Q: Which sequences are we working with? The target I have is a C2 domain-containing protein from Rhabditida: MAIFNGTAKIRVIEARDLRPTEWSKRFNINSDQTVFLDSYVNVDCDEYHIGQTLTRPKTDTPVWNEDYEAEVHNGKALGFTVFHDCALPPDDFVANCRIPFDDLKLATSNDIWVDLEPHGQLHIVIELQGAVMEDTQDD

The starting design is an 87-residue minibinder: YKFADDMSPKGKRNLRIFFRKVRRRVEEIRREYREEFGESGSEEELLEIIEDHIRYGVDKMKEHPEGFGLKDDHLDDAEEYLLEEVQ

Predicted complex (target, then binder):
Amino acid sequence: MAIFNGTAKIRVIEARDLRPTEWSKRFNINSDQTVFLDSYVNVDCDEYHIGQTLTRPKTDTPVWNEDYEAEVHNGKALGFTVFHDCALPPDDFVANCRIPFDDLKLATSNDIWVDLEPHGQLHIVIELQGAVMEDTQDD
Amino acid sequence: YKFADDMSPKGKRNLRIFFRKVRRRVEEIRREYREEFGESGSEEELLEIIEDHIRYGVDKMKEHPEGFGLKDDHLDDAEEYLLEEVQ
């Protein structure tokens, strides 16, 4: 497994094909499956928070275009979690993805659409300035 | 509140957010209940409403442990703590 040390610059652009959560399905008495989300994206490196987008109300195709910069120390992966911003806490989990630094190119723009689990895709741009090394302690 | 030793920073952050939002929501519930019922209201009924909201929120987080970074035992402890706090 590879680790990254350096600066990560991340742009969260937009999402598509987002679907309602199991909780919204359980309480949706209309059952027409047309659910609008008030979505935001939480950005992490491994277990550590980098940033959170603003909420984009009432859309399945949110556009954020928000930028983050983080200093990464022995990072393994970037994590992106889409939440539905709920009046009743907690917010609903919508979808997430994990992008290992090993999947990214250094010193260039990684402009990608990534698959979200269980549904949807996220459009992001990631720029890494630093080094990727093998993690010999993670046997 | 004391976070468990095996709770990740992601879990701690999400639980902190949950506590803050629940406490704010509890204050809103108490205010709305008093505005609607005043002195004719039941403290037992109000507490049941608040406890139901707390249990609902914990159950919701249990459905997505990786999304929130929290395990069932973390959430059971948090639920017990919040239920005692609102007494």

Where do they meet?

A: The site includes the target's loop around Pro89 and Pro90, strands carrying His49, Phe83 and Phe93, a loop with Glu47, and a helix with Trp23. All structures and outcomes here come from a model that predicts and scores each interface, with nothing measured. Every mutation is in the binder, and each mutant is compared with the reference, the best design so far.

Q: What does p.Phe18Val do in the binder's first helix?

A: Predicted affinity decreases sharply. Phe18 rests against the target's Pro89 and Pro90, whose rings suit a flat aromatic partner. Valine is probably too short to cover them, though the mutant has no reliably modelled pose to confirm this.

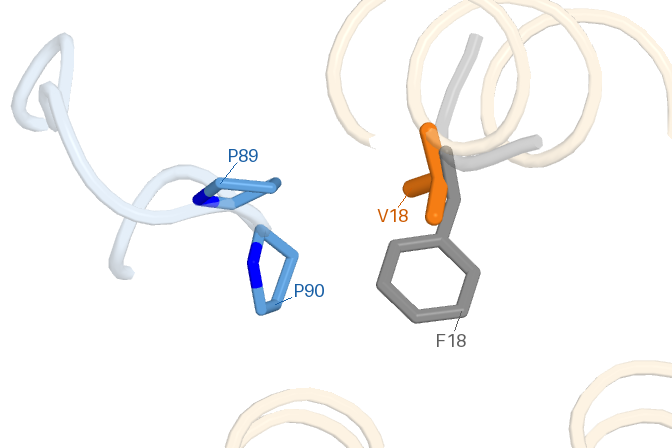
The site of p.Phe18Val, with the old side chain in gray, the new one in orange, and target Pro89 and Pro90 in blue. The close-ups each come from a single predicted structure, whose polar contacts are dashed; the text follows the consensus of the predictions, so the two can differ.

Q: And p.His64Trp, in the loop after the second helix?

A: It is predicted to be harmful. His64 lies against the target's Phe93. Tryptophan may be too bulky there, but the model cannot place this mutant with confidence.

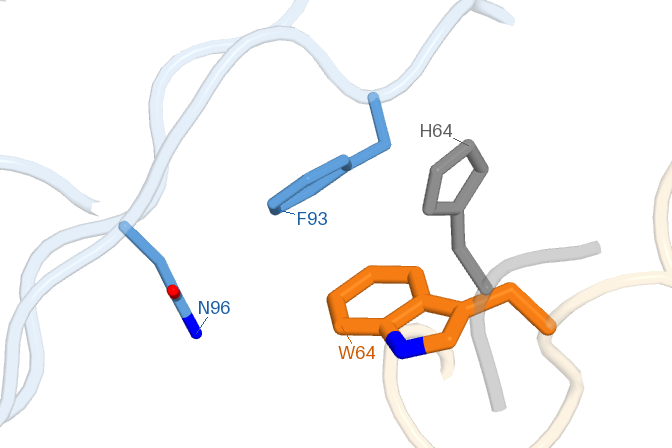
The p.His64Trp mutation with target Phe93 and Asn96.

Q: How about p.His64Asn?

A: This is also expected to reduce affinity. Asparagine is polar like histidine, but has no ring to lay against the target's Phe93. That explanation is tentative, since the pose is again uncertain.

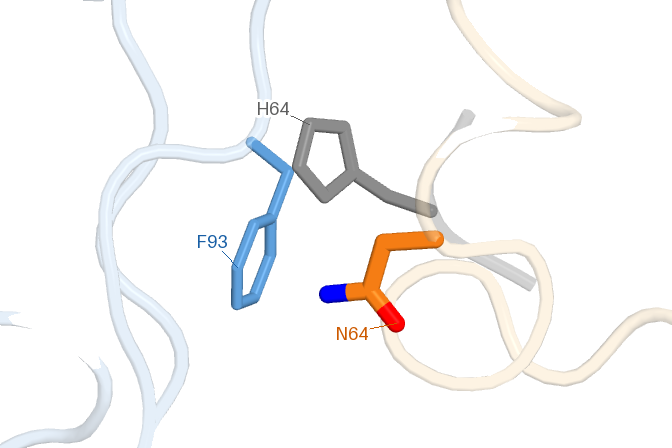
A view of p.His64Asn and target Phe93.

Q: What happens with p.His64Met?

A: Predicted binding is reduced, and no dependable pose emerges. A flexible, hydrophobic chain apparently cannot stand in for histidine beside the target's Phe93.

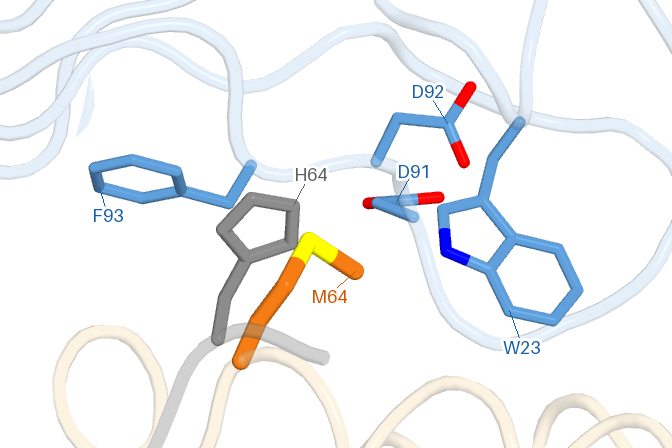
The p.His64Met mutation with target Trp23, Asp91, Asp92 and Phe93.

Q: And p.His64Phe?

A: It too is inferior by the score, with an uncertain pose. An aromatic ring alone seems insufficient. Together, these substitutions suggest that the position favors histidine's combination of a compact ring and polarity.

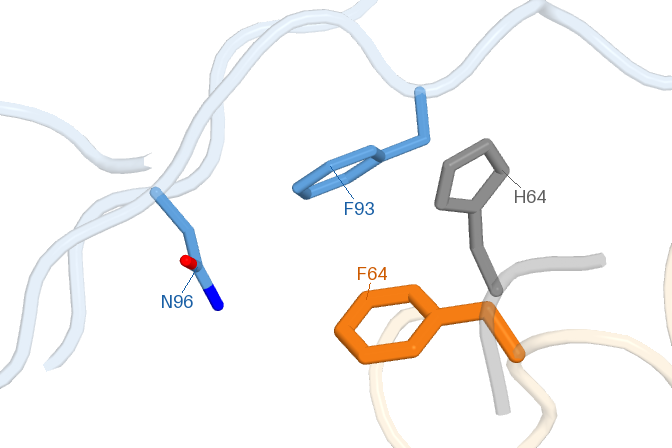
Target Phe93 and Asn96 shown with p.His64Phe.

Q: What does p.Gly57Tyr do in the second helix?

A: It is predicted to be harmless, with no real gain. Gly57 only grazes the target's Pro89 and Pro90, while tyrosine settles against Pro89. The added contact makes little difference, so the starting design remains the reference.

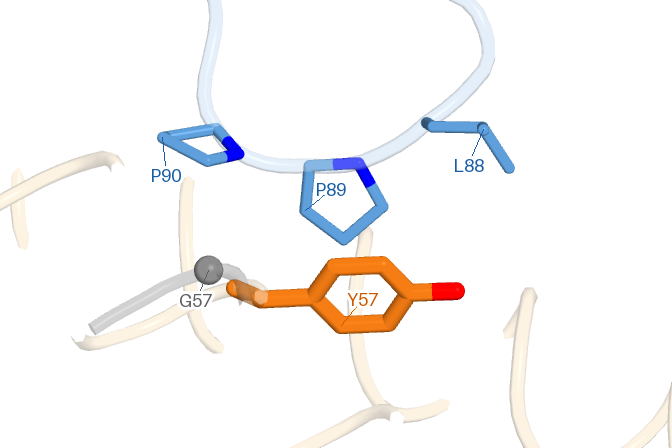
The p.Gly57Tyr mutation with target Leu88, Pro89 and Pro90.

Q: What about reversing a charge on that helix with p.Glu63Arg?

A: Predicted binding is essentially unchanged. Glu63 has no steady partner at this stage, whereas arginine forms a salt bridge with the target's Glu22 and leans on its Trp23. However, it also approaches the target's positive Arg26, and binder Lys21 loses its salt bridge to target Asp85. Gains and losses may cancel, and Glu63 stays.

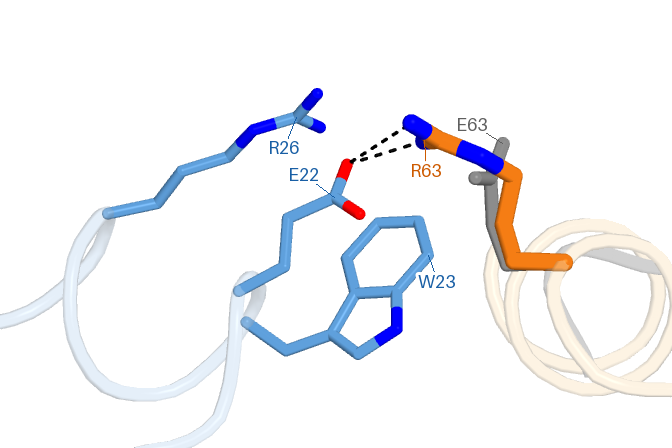
A view of p.Glu63Arg with target Glu22, Trp23 and Arg26.

Q: How does p.Lys10Arg fare, early in the first helix?

A: Predicted affinity increases, and this mutant becomes the reference. Lys10 lies against the target's Glu47, and their backbones share a hydrogen bond. Arginine keeps both interactions, adds a salt bridge to Glu47 and reaches the target's Asp44. Its broad, positive guanidinium group plausibly suits this acidic patch. Elsewhere, binder Glu63 gains a hydrogen bond to target Trp23, while binder Phe68 loses contact with target Pro90.

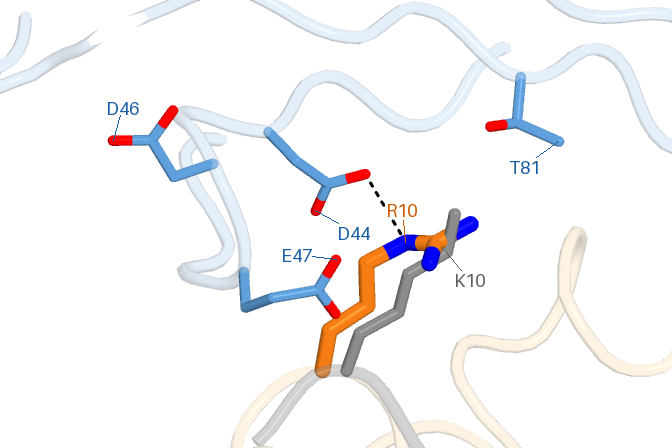
The p.Lys10Arg mutation with target Asp44, Asp46, Glu47 and Thr81.

Q: With Arg10 in place, what does p.Phe18Lys do?

A: It is predicted to be very harmful. The model finds no trustworthy pose, but a flexible, charged chain is probably a poor replacement for the ring covering the target's Pro89 and Pro90.

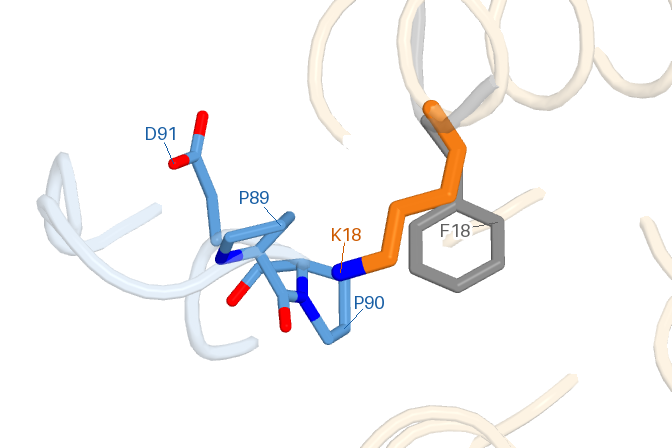
The p.Phe18Lys mutant laid onto the earlier design's pose, with target Pro89, Pro90 and Asp91.

Q: And p.Arg13Met, also in the first helix?

A: Predicted affinity decreases. Arg13 rests on the target's His49 and hydrogen bonds to both that residue and target Gln52. Methionine preserves the packing but makes neither bond, which suggests that the polar tip matters. The hydrogen bond from binder Glu63 to target Trp23 also disappears.

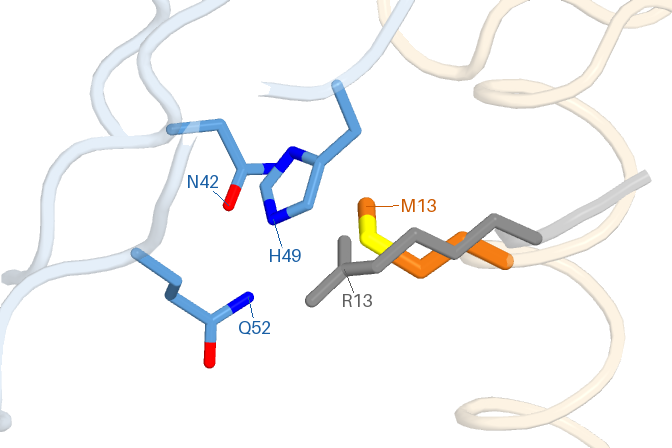
Target Asn42, His49 and Gln52 shown with p.Arg13Met.

Q: What comes of p.Tyr56Phe in the second helix?

A: Predicted binding stays about the same. Either ring sits against the target's Trp23 and Phe27, so the hydroxyl appears to contribute little. The reference keeps tyrosine.

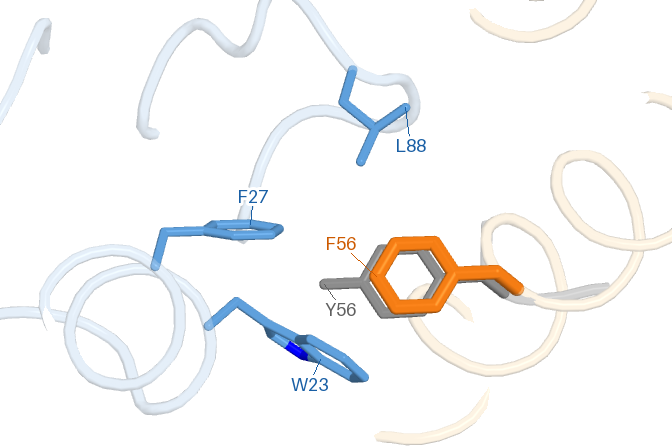
The p.Tyr56Phe mutation with target Trp23, Phe27 and Leu88.

Q: How about p.Phe18Asp?

A: It is expected to reduce affinity greatly, and its pose is unresolved. Aspartate is short and charged, with little nonpolar surface to offer the target's Pro89 and Pro90. Since valine and lysine also fare badly, losing the large aromatic face is the likely common cause.

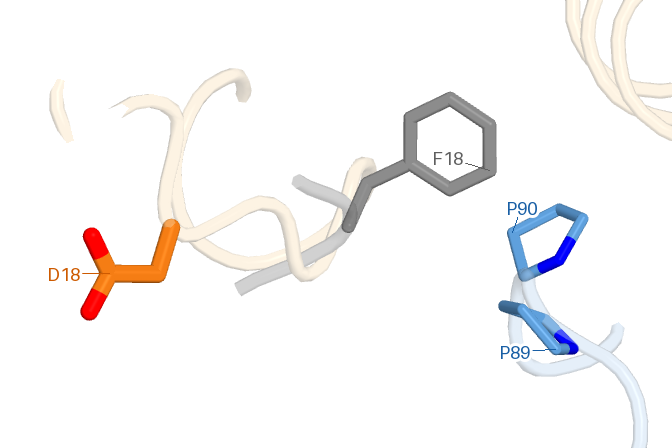
The p.Phe18Asp mutant superimposed on the earlier design's pose, with target Pro89 and Pro90.

Q: What does p.Phe68Tyr do in the loop after the second helix?

A: It is predicted to be helpful, and Tyr68 joins Arg10 in the reference. Phe68 contacts the target's Phe83. Tyrosine retains that contact, also meets target Phe93, and hydrogen bonds to the target backbone at Asp91 and Phe93. The hydroxyl probably anchors the ring by finding polar partners at the edge of an aromatic patch. Binder Pro9 also gains contact with target Glu47.

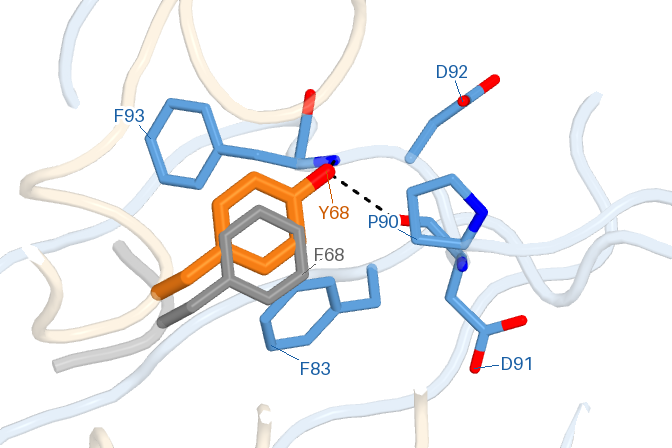
A view of p.Phe68Tyr with target Phe83, Pro90, Asp91, Asp92 and Phe93.

Q: And next door, p.Gly67Leu?

A: That mutant is far inferior by the score. Gly67 only brushes the target's Thr81, Phe83 and Phe93. Leucine presses against Phe93, but binder His64 and Tyr68 both stop packing on that ring, and binder Pro9 loses target Glu47. The new side chain seems to displace its neighbors, and the loop may also need glycine's backbone freedom.

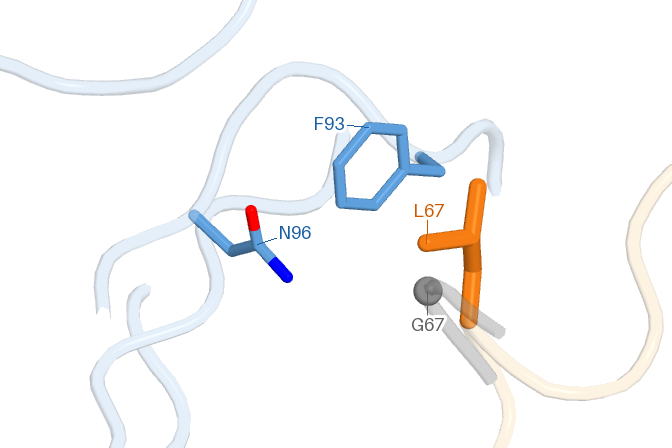
The p.Gly67Leu mutation with target Phe93 and Asn96.

Q: What happens with p.Arg10Lys, now that Tyr68 is present?

A: Predicted binding is reduced, so Arg10 stays. Lysine keeps the packing and backbone hydrogen bond with target Glu47 and adds a hydrogen bond to target Thr81. That apparently cannot make up for losing the salt bridge to Glu47 and the contact with target Asp44. Binder Pro9 also slips off Glu47.

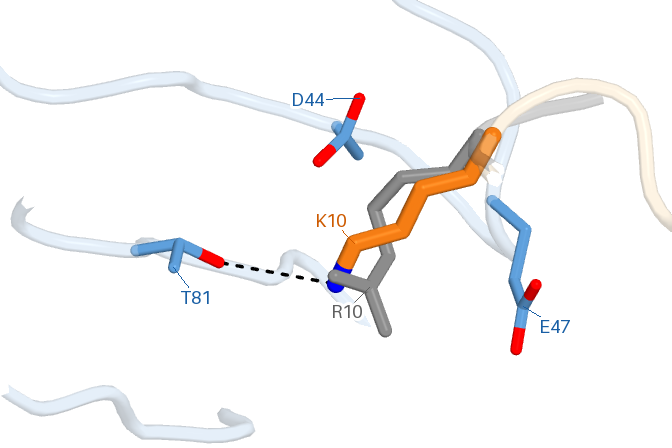
Target Asp44, Glu47 and Thr81 shown with p.Arg10Lys.

Q: And p.Arg10His?

A: Predicted affinity decreases steeply. Histidine merely skims the target's Asn42, Asp44 and Glu47, and both the salt bridge and the backbone hydrogen bond are gone. Being shorter and mostly neutral, it probably cannot engage this patch. Binder Ser8 also loses a hydrogen bond to target Glu47, while target Leu88 trades contact with binder Arg25 for contact with binder Tyr56.

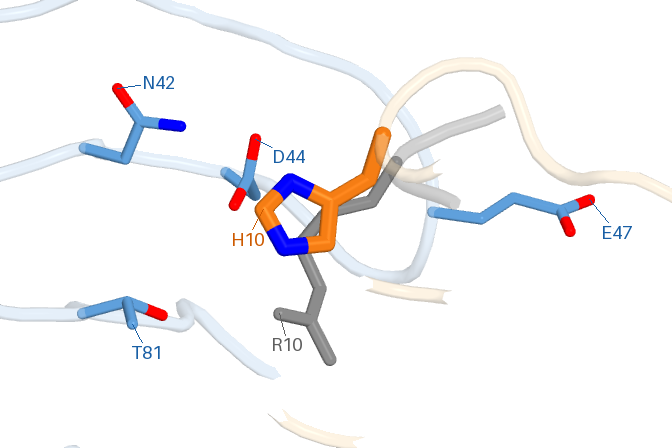
The p.Arg10His mutation with target Asn42, Asp44, Glu47 and Thr81.

Q: How does p.Lys21Arg fare, further along the first helix?

A: It is expected to enhance affinity and is carried into the reference. Lys21 lies on the target's Pro89 and forms salt bridges with its Asp85 and Asp91. Arginine keeps Pro89 and Asp91, gives up Asp85, and hydrogen bonds to the backbone of target Cys86. That bond may hold the target loop more precisely. The contacts do not fully explain the gain, though, because binder Arg13 loses its bond to target Gln52 and binder Arg25 loses target Pro89.

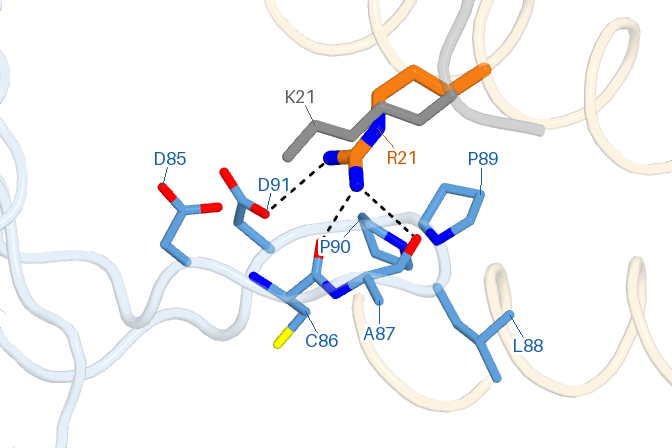
A view of p.Lys21Arg with the target stretch from Asp85 to Asp91.

Q: What does p.Tyr56Phe do in this background?

A: Again it is predicted to be harmless without helping. Contact with the target's Trp23 and Phe27 survives removal of the hydroxyl, suggesting that the ring does the work. Tyr56 is retained.

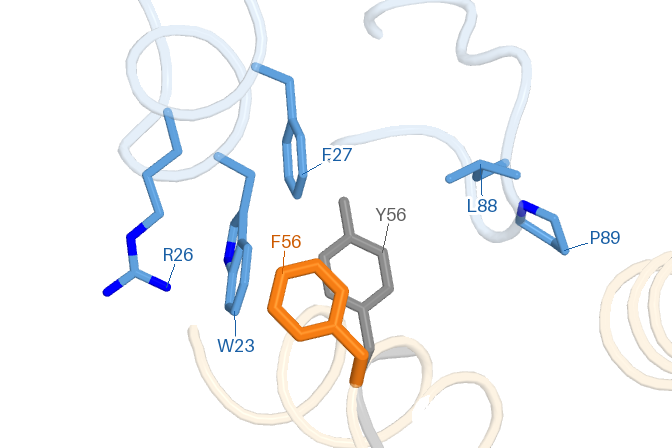
The p.Tyr56Phe mutation with target Trp23, Arg26, Phe27, Leu88 and Pro89.

Q: Which design ranks highest overall?

A: The one carrying p.Lys10Arg/p.Lys21Arg/p.Phe68Tyr. It is far superior to the start by the score, and its interface is confidently predicted. Its sequence is: YKFADDMSPRGKRNLRIFFRRVRRRVEEIRREYREEFGESGSEEELLEIIEDHIRYGVDKMKEHPEGYGLKDDHLDDAEEYLLEEVQ

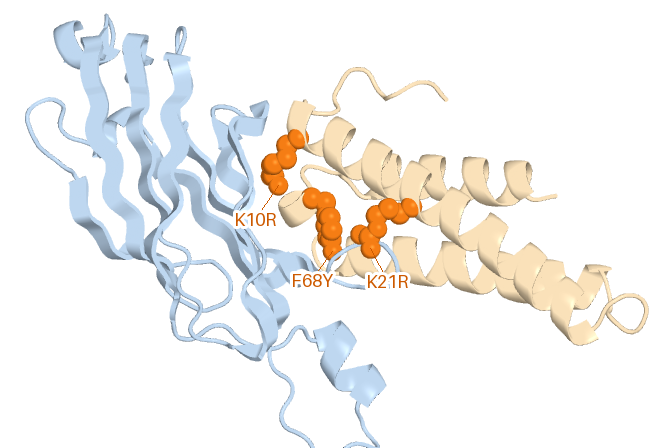
The whole final complex, with the target in pale blue, the binder in pale orange, and side chains that differ from the start as orange spheres.

Q: So what does this target want from a binder?

A: At the target's acidic Asp44 and Glu47, the predictions favor arginine at binder position 10 over lysine and especially histidine, with binder Ser8 and Pro9 alongside. Nearby, they prefer the binder's hydrogen-bonding Arg13 to methionine against target His49.

On the target's Pro89 and Pro90 loop, they favor an aromatic face at binder position 18 and arginine at 21, which reaches both the target backbone and Asp91. Binder Val22, Lys60 and Met61 also touch those prolines, although no mutant tests their importance.

Around the target's Phe83 and Phe93, the preferred binder loop has histidine at 64, glycine at 67 and tyrosine at 68. Binder position 56 accepts either tyrosine or phenylalanine against target Trp23 and Phe27. The predictions argue most strongly against a small or charged residue at 18, histidine at 10 and leucine's bulk at 67, while the extra contacts offered by tyrosine at 57 or arginine at 63 bring no expected benefit.